# Side-chain swaps in a minibinder against L-threonylcarbamoyladenylate synthase

The target was L-threonylcarbamoyladenylate synthase from the Terrabacteria group.

Target sequence: MLICQNSEINVLVDLLRKDEVVAVPTDTVFGVCARYDHIQAQENLRDLKKRPETKAFPIMCADMEQVLQICEMCEEEKRVMNQFMPGPLTMILKKKKGVPSFVNGGKDTIAIRLATSPILAEMIGKLGVPVYMTSANVSGEPAALTVEDVPGVKAALAGKVEFAQASTIVFYGEAGWKVLRQGPILLQQIQEATSKGKKD

Starting binder sequence: GNEILEYFREKDGYYEERLEAIQQEYEEAEAAGASEAELDAIFARYLKLYQRYQIIVEEDEDFLFDRHEELDQ

Backbone model:
């Protein structure tokens, strides 16, 4: 396994372009990622995770511009993303028309985060497309805490895991925001961010 | 609907309280001038507990990302 420093991020970008799975440190445990737009890359990630074909992966984007390549957002959703991402928030967003069904298991929505560090934002930005991002483990097994414990990848970004924050998960429906999992960001904070634009 | 969300909150809450306590222990030790070895020992306990928590978090996410609309009444 090749271990890359931040200065070698282009090595990881090149591997991602070739449908390889790479490991990176996240705001929690090591993650594994692959480009979203190639079936072979998704299959390589599924094989590493031993994950059922029907289960969708969450997607990490470099910035809101990449989110808008694959999702539709209303102004309320954009305001909340701008205020709380990067950060411990996951938004379930409507899939954009024309995004292939394999991307999200044929569902109408995608679970979205923005890159949780500048180096991840750089990697995903240079790749030019979002990535699937999930914990570096076989599903149902403990996640890798060190780069040496990451299974089945050719390359990894060097780094240390930090204190973890499981994200708040939200969905914006007809009745407003719904909190599906409570993390550090509270519903009241989200509602306040939503209302700011209405006054303007 | 809401029963499943309450189930996830209860499971997650158990680990979250204990993880927050260990993180606070770490921060207090750091402010008191603890050695790197002492801080590493506290962080190792955090990571060990987090590994178990991560399995539950992944199960919750698998359900929520795939089937969240079934919870919307």
């Amino acid at each position: 396994m090749l271990i890359c420093q931040n200065s070698e991020i282009n090595v990881l970008v090149d591997l991602l372009r070739k449908d390889e799975v790479v490991a990176v440190p996240t705001d929690t445990v090591f993650g594994v990622c692959a480009r979203y737009d190639h079936i072979q890359a998704q299959e390589n990630l599924r094989d590493l995770k031993k994950r059922p074909e029907t289960k969708a992966f969450p997607i990490m984007c470099a910035d809101m511009e990449q989110v808008l390549q694959i999702c539709e957002m209303c102004e309320e959703e954009k305001r909340v993303m701008n205020q709380f991402m990067p950060g411990p928030l996951t938004m379930i967003l409507k899939k954009k028309k024309g995004v292939p069904s394999f991307v999200n298991g044929g569902k109408d929505t995608i679970a979205i985060r923005l890159a949780t560090s500048p180096i991840l934002a750089e990697m995903i930005g240079k790749l030019g497309v979002p990535v699937y991002m999930t914990s570096a483990n076989v599903s149902g097994e403990p996640a890798a805490l060190t780069v040496e414990d990451v299974p089945g990848v050719k390359a990894a970004l060097a780094g240390k895991v930090e204190f973890a924050q499981a994200s708040t998960i939200v969905f914006y429906g007809e009745a407003g925001w719904k909190v599906l999992r409570q993390g550090p960001i509270l519903l009241q904070q989200i509602q306040e961010a939503t209302s700011k634009g209405k006054k303007d | 609907g809401n029963e499943i969300l309450e189930y996830f909150r209860e499971k997650d809450g158990y680990y979250e309280e204990r993880l927050e306590a260990i993180q606070q222990e770490y921060e207090e030790a750091e402010a008191a001038g603890a050695s790197e070895a002492e801080l590493d020992a506290i962080f190792a306990r955090y990571l060990k507990l987090y590994q178990r928590y991560q399995i539950i978090v992944e199960e919750d996410e698998d359900f929520l990302f795939d089937r969240h609309e079934e919870l919307d009444q």

All structures and binding effects here were computed, and only experiments could confirm them.

## Design 1: E61K and H68V

With E61K and H68V in its second helix, the binder underperformed the starting design, the initial reference, in silico. Lys61 gave up glutamate's salt bridge to target Arg181. Val68 still reached target Phe171 but lost histidine's hydrogen bond to Thr109 and its contacts with Ile92 and Leu180. Either swap could have been responsible.

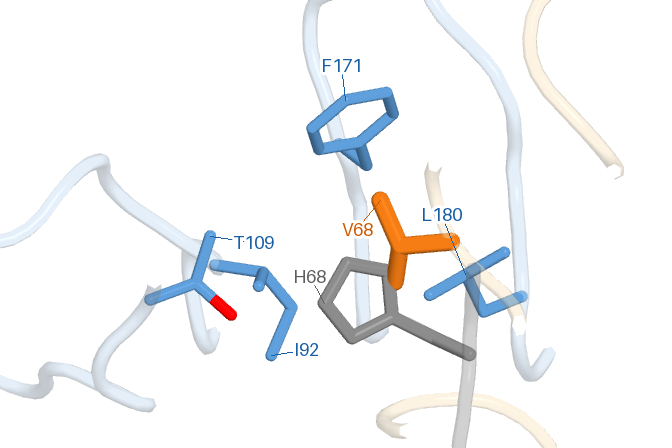
H68V beside target Ile92, Thr109, Phe171 and Leu180, with the old side chain gray, the new one orange and target residues blue. Throughout, dashed lines are the polar contacts of just the one model drawn; the text goes by what most predictions agree on, which may be fewer bonds.

## Design 2: Q23K

Q23K, in the first helix, performed on a par with the reference and was not kept. Lysine lay against target Phe163 as glutamine had, suggesting that either side chain's methylene groups could cover the ring.

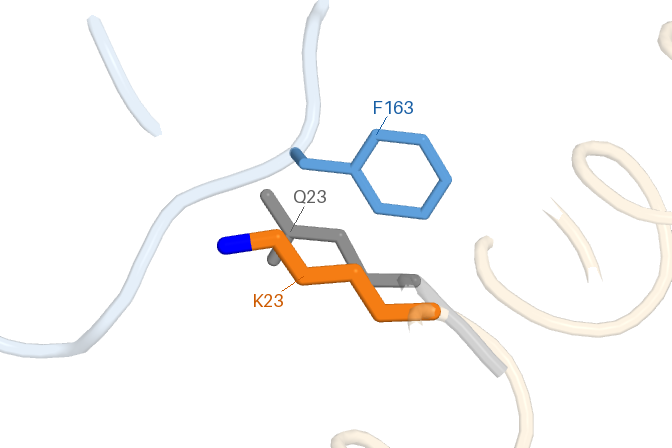
Q23K beside target Phe163.

## Design 3: Y46V, L64I and L71A

The second-helix swaps Y46V, L64I and L71A together underperformed in silico. Tyr46 had rested against target Phe163 and hydrogen-bonded to the Ala164 backbone, whereas the short valine found no lasting partner. Ile64 kept target Leu180 and added Ile169, but position 71 lost its backbone hydrogen bond to target Lys178. Weaker coverage of Phe163 was a plausible cause, since binder Gln23 and Tyr26 also left it.

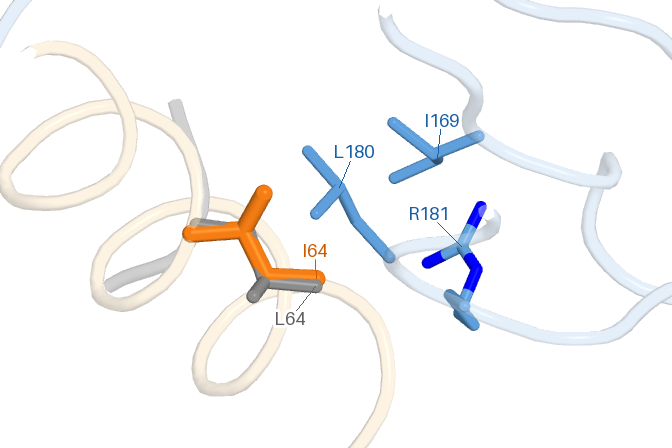
L64I beside target Ile169, Leu180 and Arg181.

## Design 4: Q51I, E61D and Q73W

Combining Q51I, E61D and the C-terminal Q73W gave a design that underperformed by a wide margin. Binder Gln51 had contacted target Pro142 and Leu145 and hydrogen-bonded to the Ala143 backbone, which an isoleucine side chain cannot do. The new binder could not be placed reliably, however, so the fate of its contacts remained unknown.

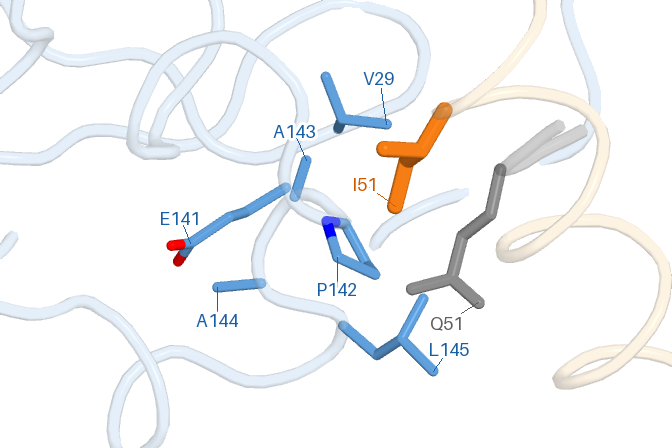
Q51I with target Val29 and the stretch from Glu141 to Leu145.

## Design 5: R9N

R9N made no appreciable difference in silico and was set aside. This first-helix position was peripheral: arginine only grazed target Val179, and asparagine only grazed Arg181 and Gln182.

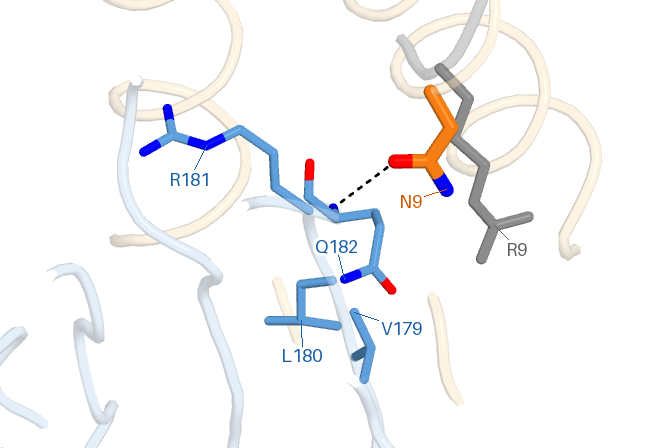
R9N near target Val179, Leu180, Arg181 and Gln182.

## Design 6: E16R and Y46W

The design carrying E16R and Y46W outperformed the reference in silico and replaced it. Trp46 lost tyrosine's hydrogen bond but spread across target Glu162, Phe163 and Ala164. Position 16, in the first helix, only brushed target Gln182 before and after. The broad indole ring was therefore the likelier contributor, although it was not tested alone.

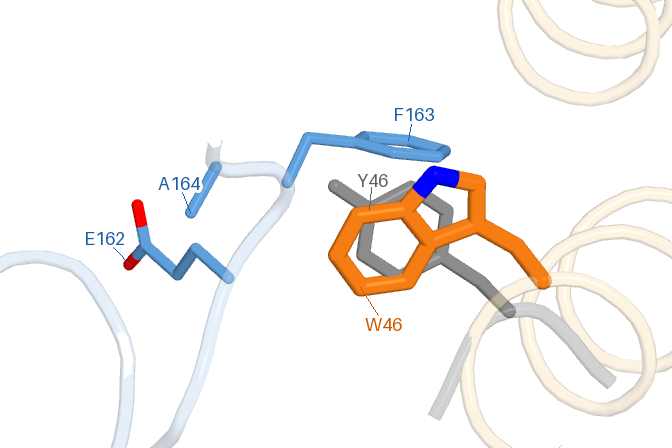
Y46W beside target Glu162, Phe163 and Ala164.

## Design 7: Y50F, E58K and D62E

Y50F, E58K and D62E, all in the second helix, underperformed as a set. Phe50 preserved tyrosine's contacts with target Thr28, Val29 and Ala164, and Glu62 preserved the salt bridge to target Arg51. Lys58, however, lost glutamate's salt bridge to target Lys49 and its hydrogen bond to Ser135. Reversing the charge at this basic, polar site seemed the most probable cause.

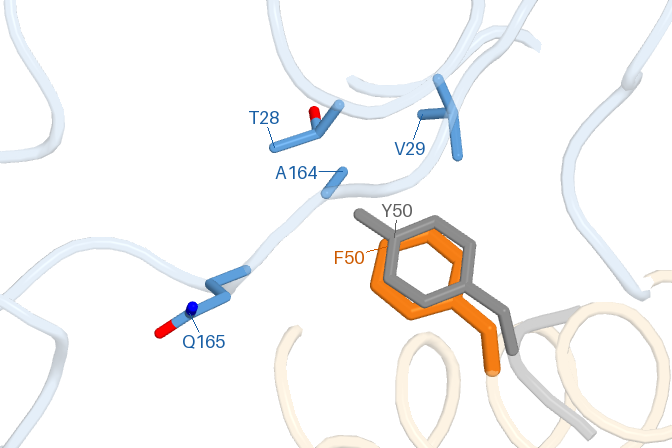
Y50F beside target Thr28, Val29, Ala164 and Gln165.

## Design 8: D12N, V57L and F65M

Together, D12N, V57L and F65M outperformed the reference in silico, and all were carried forward. The longer Leu57 kept target Ala166 and also reached Arg181, while Asn12 remained marginal. Met65 retained target Pro58 and Ala111 but gave up phenylalanine's contacts with Thr90, Ile92 and Ile169. Leucine's reach may have helped, but the mixed contact changes did not fully explain the gain.

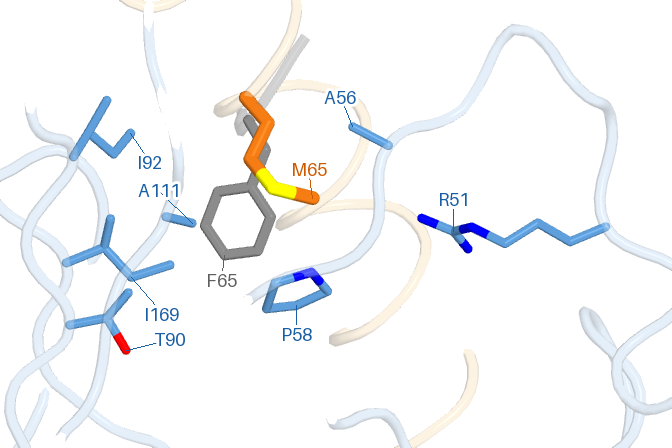
F65M among target Arg51, Ala56, Pro58, Thr90, Ile92, Ala111 and Ile169.

## Design 9: F43R and D62A

Introducing F43R and D62A made the binder underperform the new reference. Phe43, in the second helix, had lain against target Glu162 and Phe163; arginine scarcely reached Glu162, despite their opposite charges. Ala62 could not maintain aspartate's salt bridge to target Arg51. Both the lost aromatic contact and the lost charge pair could have mattered.

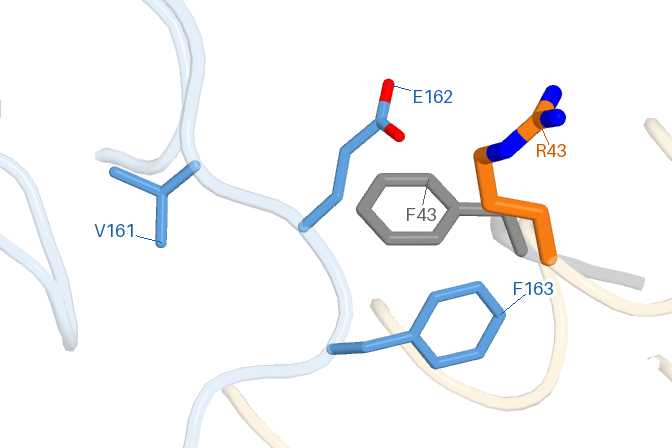
F43R near target Val161, Glu162 and Phe163.

## Design 10: L47M

The L47M design was level with the reference in silico and was not retained. Methionine met target Leu145 and Val161 just as leucine had, so this greasy patch apparently accepted either a branched or a straight hydrophobic side chain.

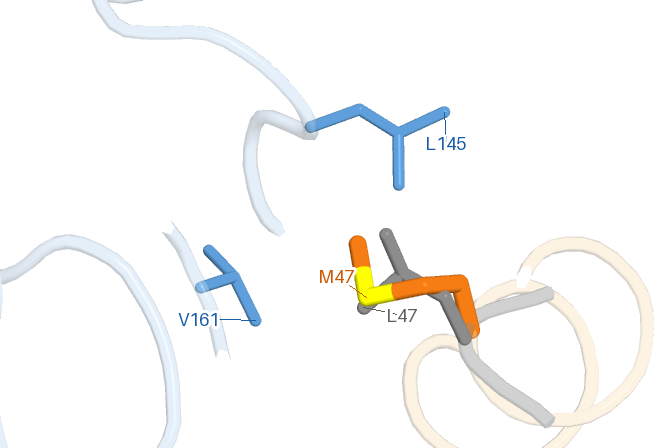
L47M beside target Leu145 and Val161.

## Design 11: Q23Y

Q23Y neither outperformed nor underperformed the reference, and glutamine stayed. Tyrosine contacted target Phe163, as glutamine and lysine had. An aromatic ring at this position seemed to offer no extra benefit.

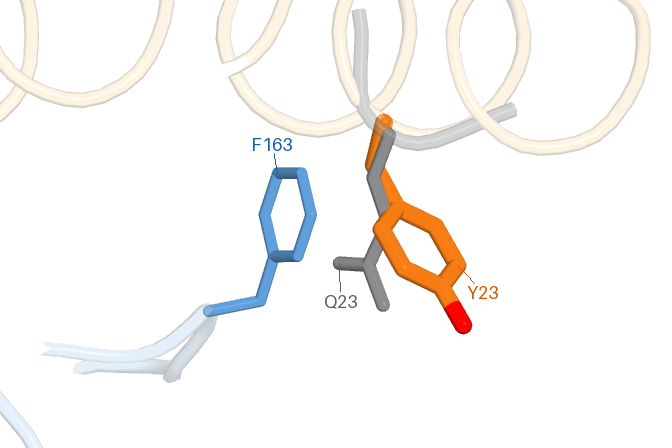
Q23Y beside target Phe163.

## Design 12: L64K and M65L

The neighboring swaps L64K and M65L underperformed in silico. Lys64 stayed against target Leu180 and added a hydrogen bond to its backbone. Leu65 kept target Ala111 but traded Pro58 for Ile92, and binder Asp66 lost a salt bridge to target Lys107. Placing a charge against a leucine may have been costly, though the contacts gave no clear answer.

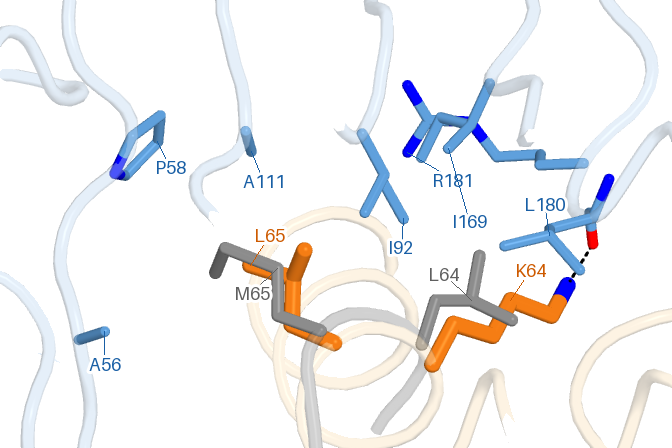
L64K and M65L among target Ala56, Pro58, Ile92, Ala111, Ile169, Leu180 and Arg181.

## Design 13: F43E and Q54E

With F43E and Q54E, the design severely underperformed the reference. Glu43 had no stable partner where phenylalanine had covered target Glu162 and Phe163, perhaps partly through repulsion from Glu162. Gln54 had sat against target Ser135 and Ala143, but glutamate made only glancing contact with Ser135 and Asn137. Binder Ile55 also left target Glu141 and Pro142, suggesting a wider disturbance along the second helix.

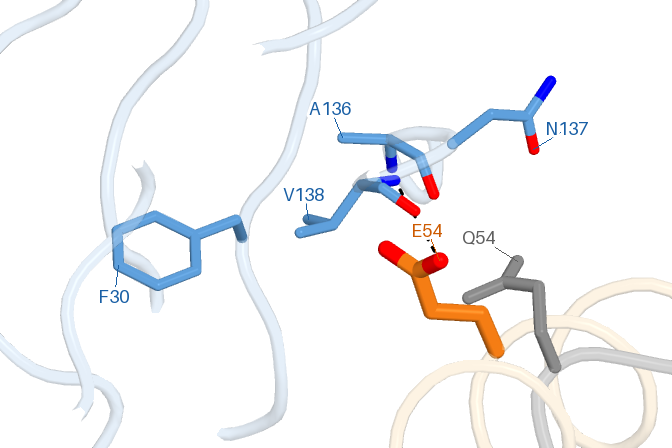
Q54E near target Phe30, Ala136, Asn137 and Val138, with the old binder superimposed on the new pose.

## Design 14: L64F

L64F roughly matched the reference in silico and was not adopted. The ring kept target Leu180 and added Ile169 and Arg181. Meanwhile, binder Glu61 lost its packing against Arg181 and binder His68 left target Ile92, so gains and losses may have canceled.

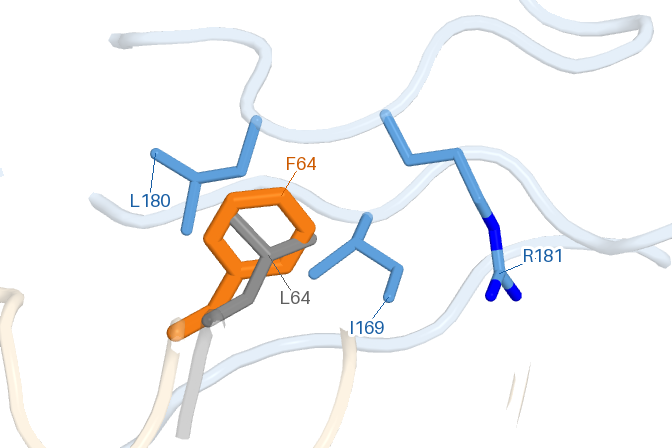
L64F beside target Ile169, Leu180 and Arg181.

## Design 15: Q23R, Y50S and E61D

The combination of Q23R, Y50S and E61D underperformed. Arg23 still contacted target Phe163, and the shorter Asp61 held the salt bridge to target Arg181 without glutamate's packing. Serine was too small to replace Tyr50 against target Thr28 and Val29. Because phenylalanine had preserved those contacts, the missing ring was the leading suspect.

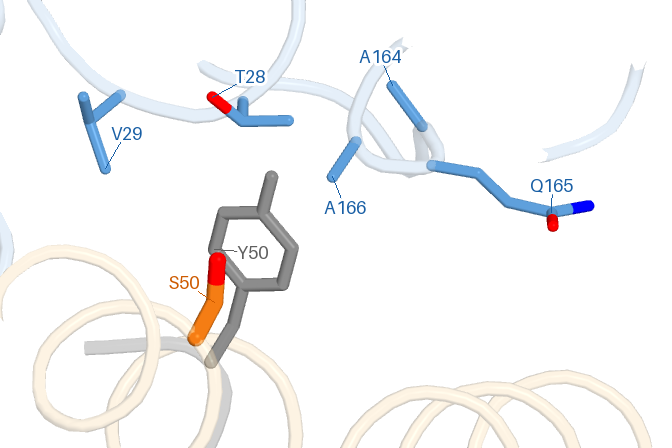
Y50S near target Thr28, Val29, Ala164, Gln165 and Ala166.

## Design 16: E61F

E61F alone outperformed the reference in silico and was kept. It abandoned the salt bridge to target Arg181 and instead set a ring against target Phe57, Pro58 and Ala111. Binder Met65 gained a contact with target Lys107. Burying nonpolar surface was apparently worth more here than the charge pair, a benefit that lysine and aspartate could not readily supply.

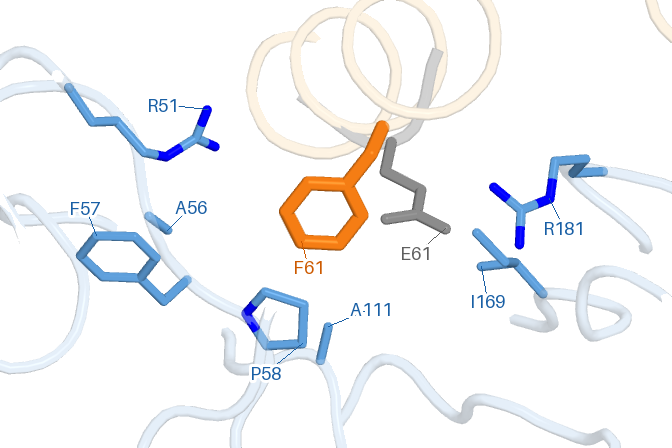
E61F among target Arg51, Ala56, Phe57, Pro58, Ala111, Ile169 and Arg181.

## The resulting binder

The best design overall carried D12N, E16R, Y46W, V57L, E61F and F65M. It far outperformed the starting design in silico, and its interface was predicted with confidence.

Final binder sequence: GNEILEYFREKNGYYRERLEAIQQEYEEAEAAGASEAELDAIFARWLKLYQRYQIILEEDFDFLMDRHEELDQ

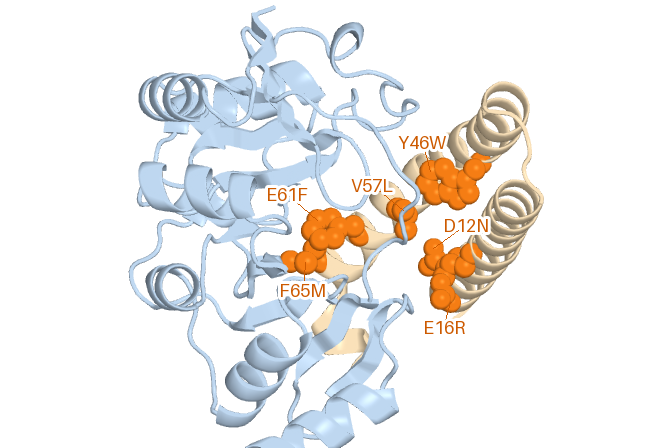
The whole final complex, with the target pale blue, the binder pale orange and side chains that differ from the start as orange spheres.

## What the predictions favored

The binder's second helix carried most of the modelled interface, and the predictions favored aromatic side chains along it: Phe43 and Trp46 over target Phe163, Tyr50 against target Val29, and Phe61 against target Phe57, Pro58 and Ala111. Only the gain from Phe61 was isolated by a single swap. Binder Leu57, beside target Ala166 and Arg181, arrived with Met65 in a successful combination.

Polar groups were retained where the target offered partners. Binder Gln51 hydrogen-bonded to the target Ala143 backbone, Gln54 to Ser135, and His68 to Thr109. The binder's acidic Glu58 and Asp62 paired with target Lys49 and Arg51, respectively.

The predictions tolerated variation at binder positions 9 and 23, methionine at 47 and phenylalanine at 64. They disfavored designs with a charge at 43 or 54, a small residue at 46 or 50, a reversed charge at 58, or a lost polar group at 51, 62 or 68. Each of these came with other swaps, so they marked changes to approach cautiously rather than established individual penalties.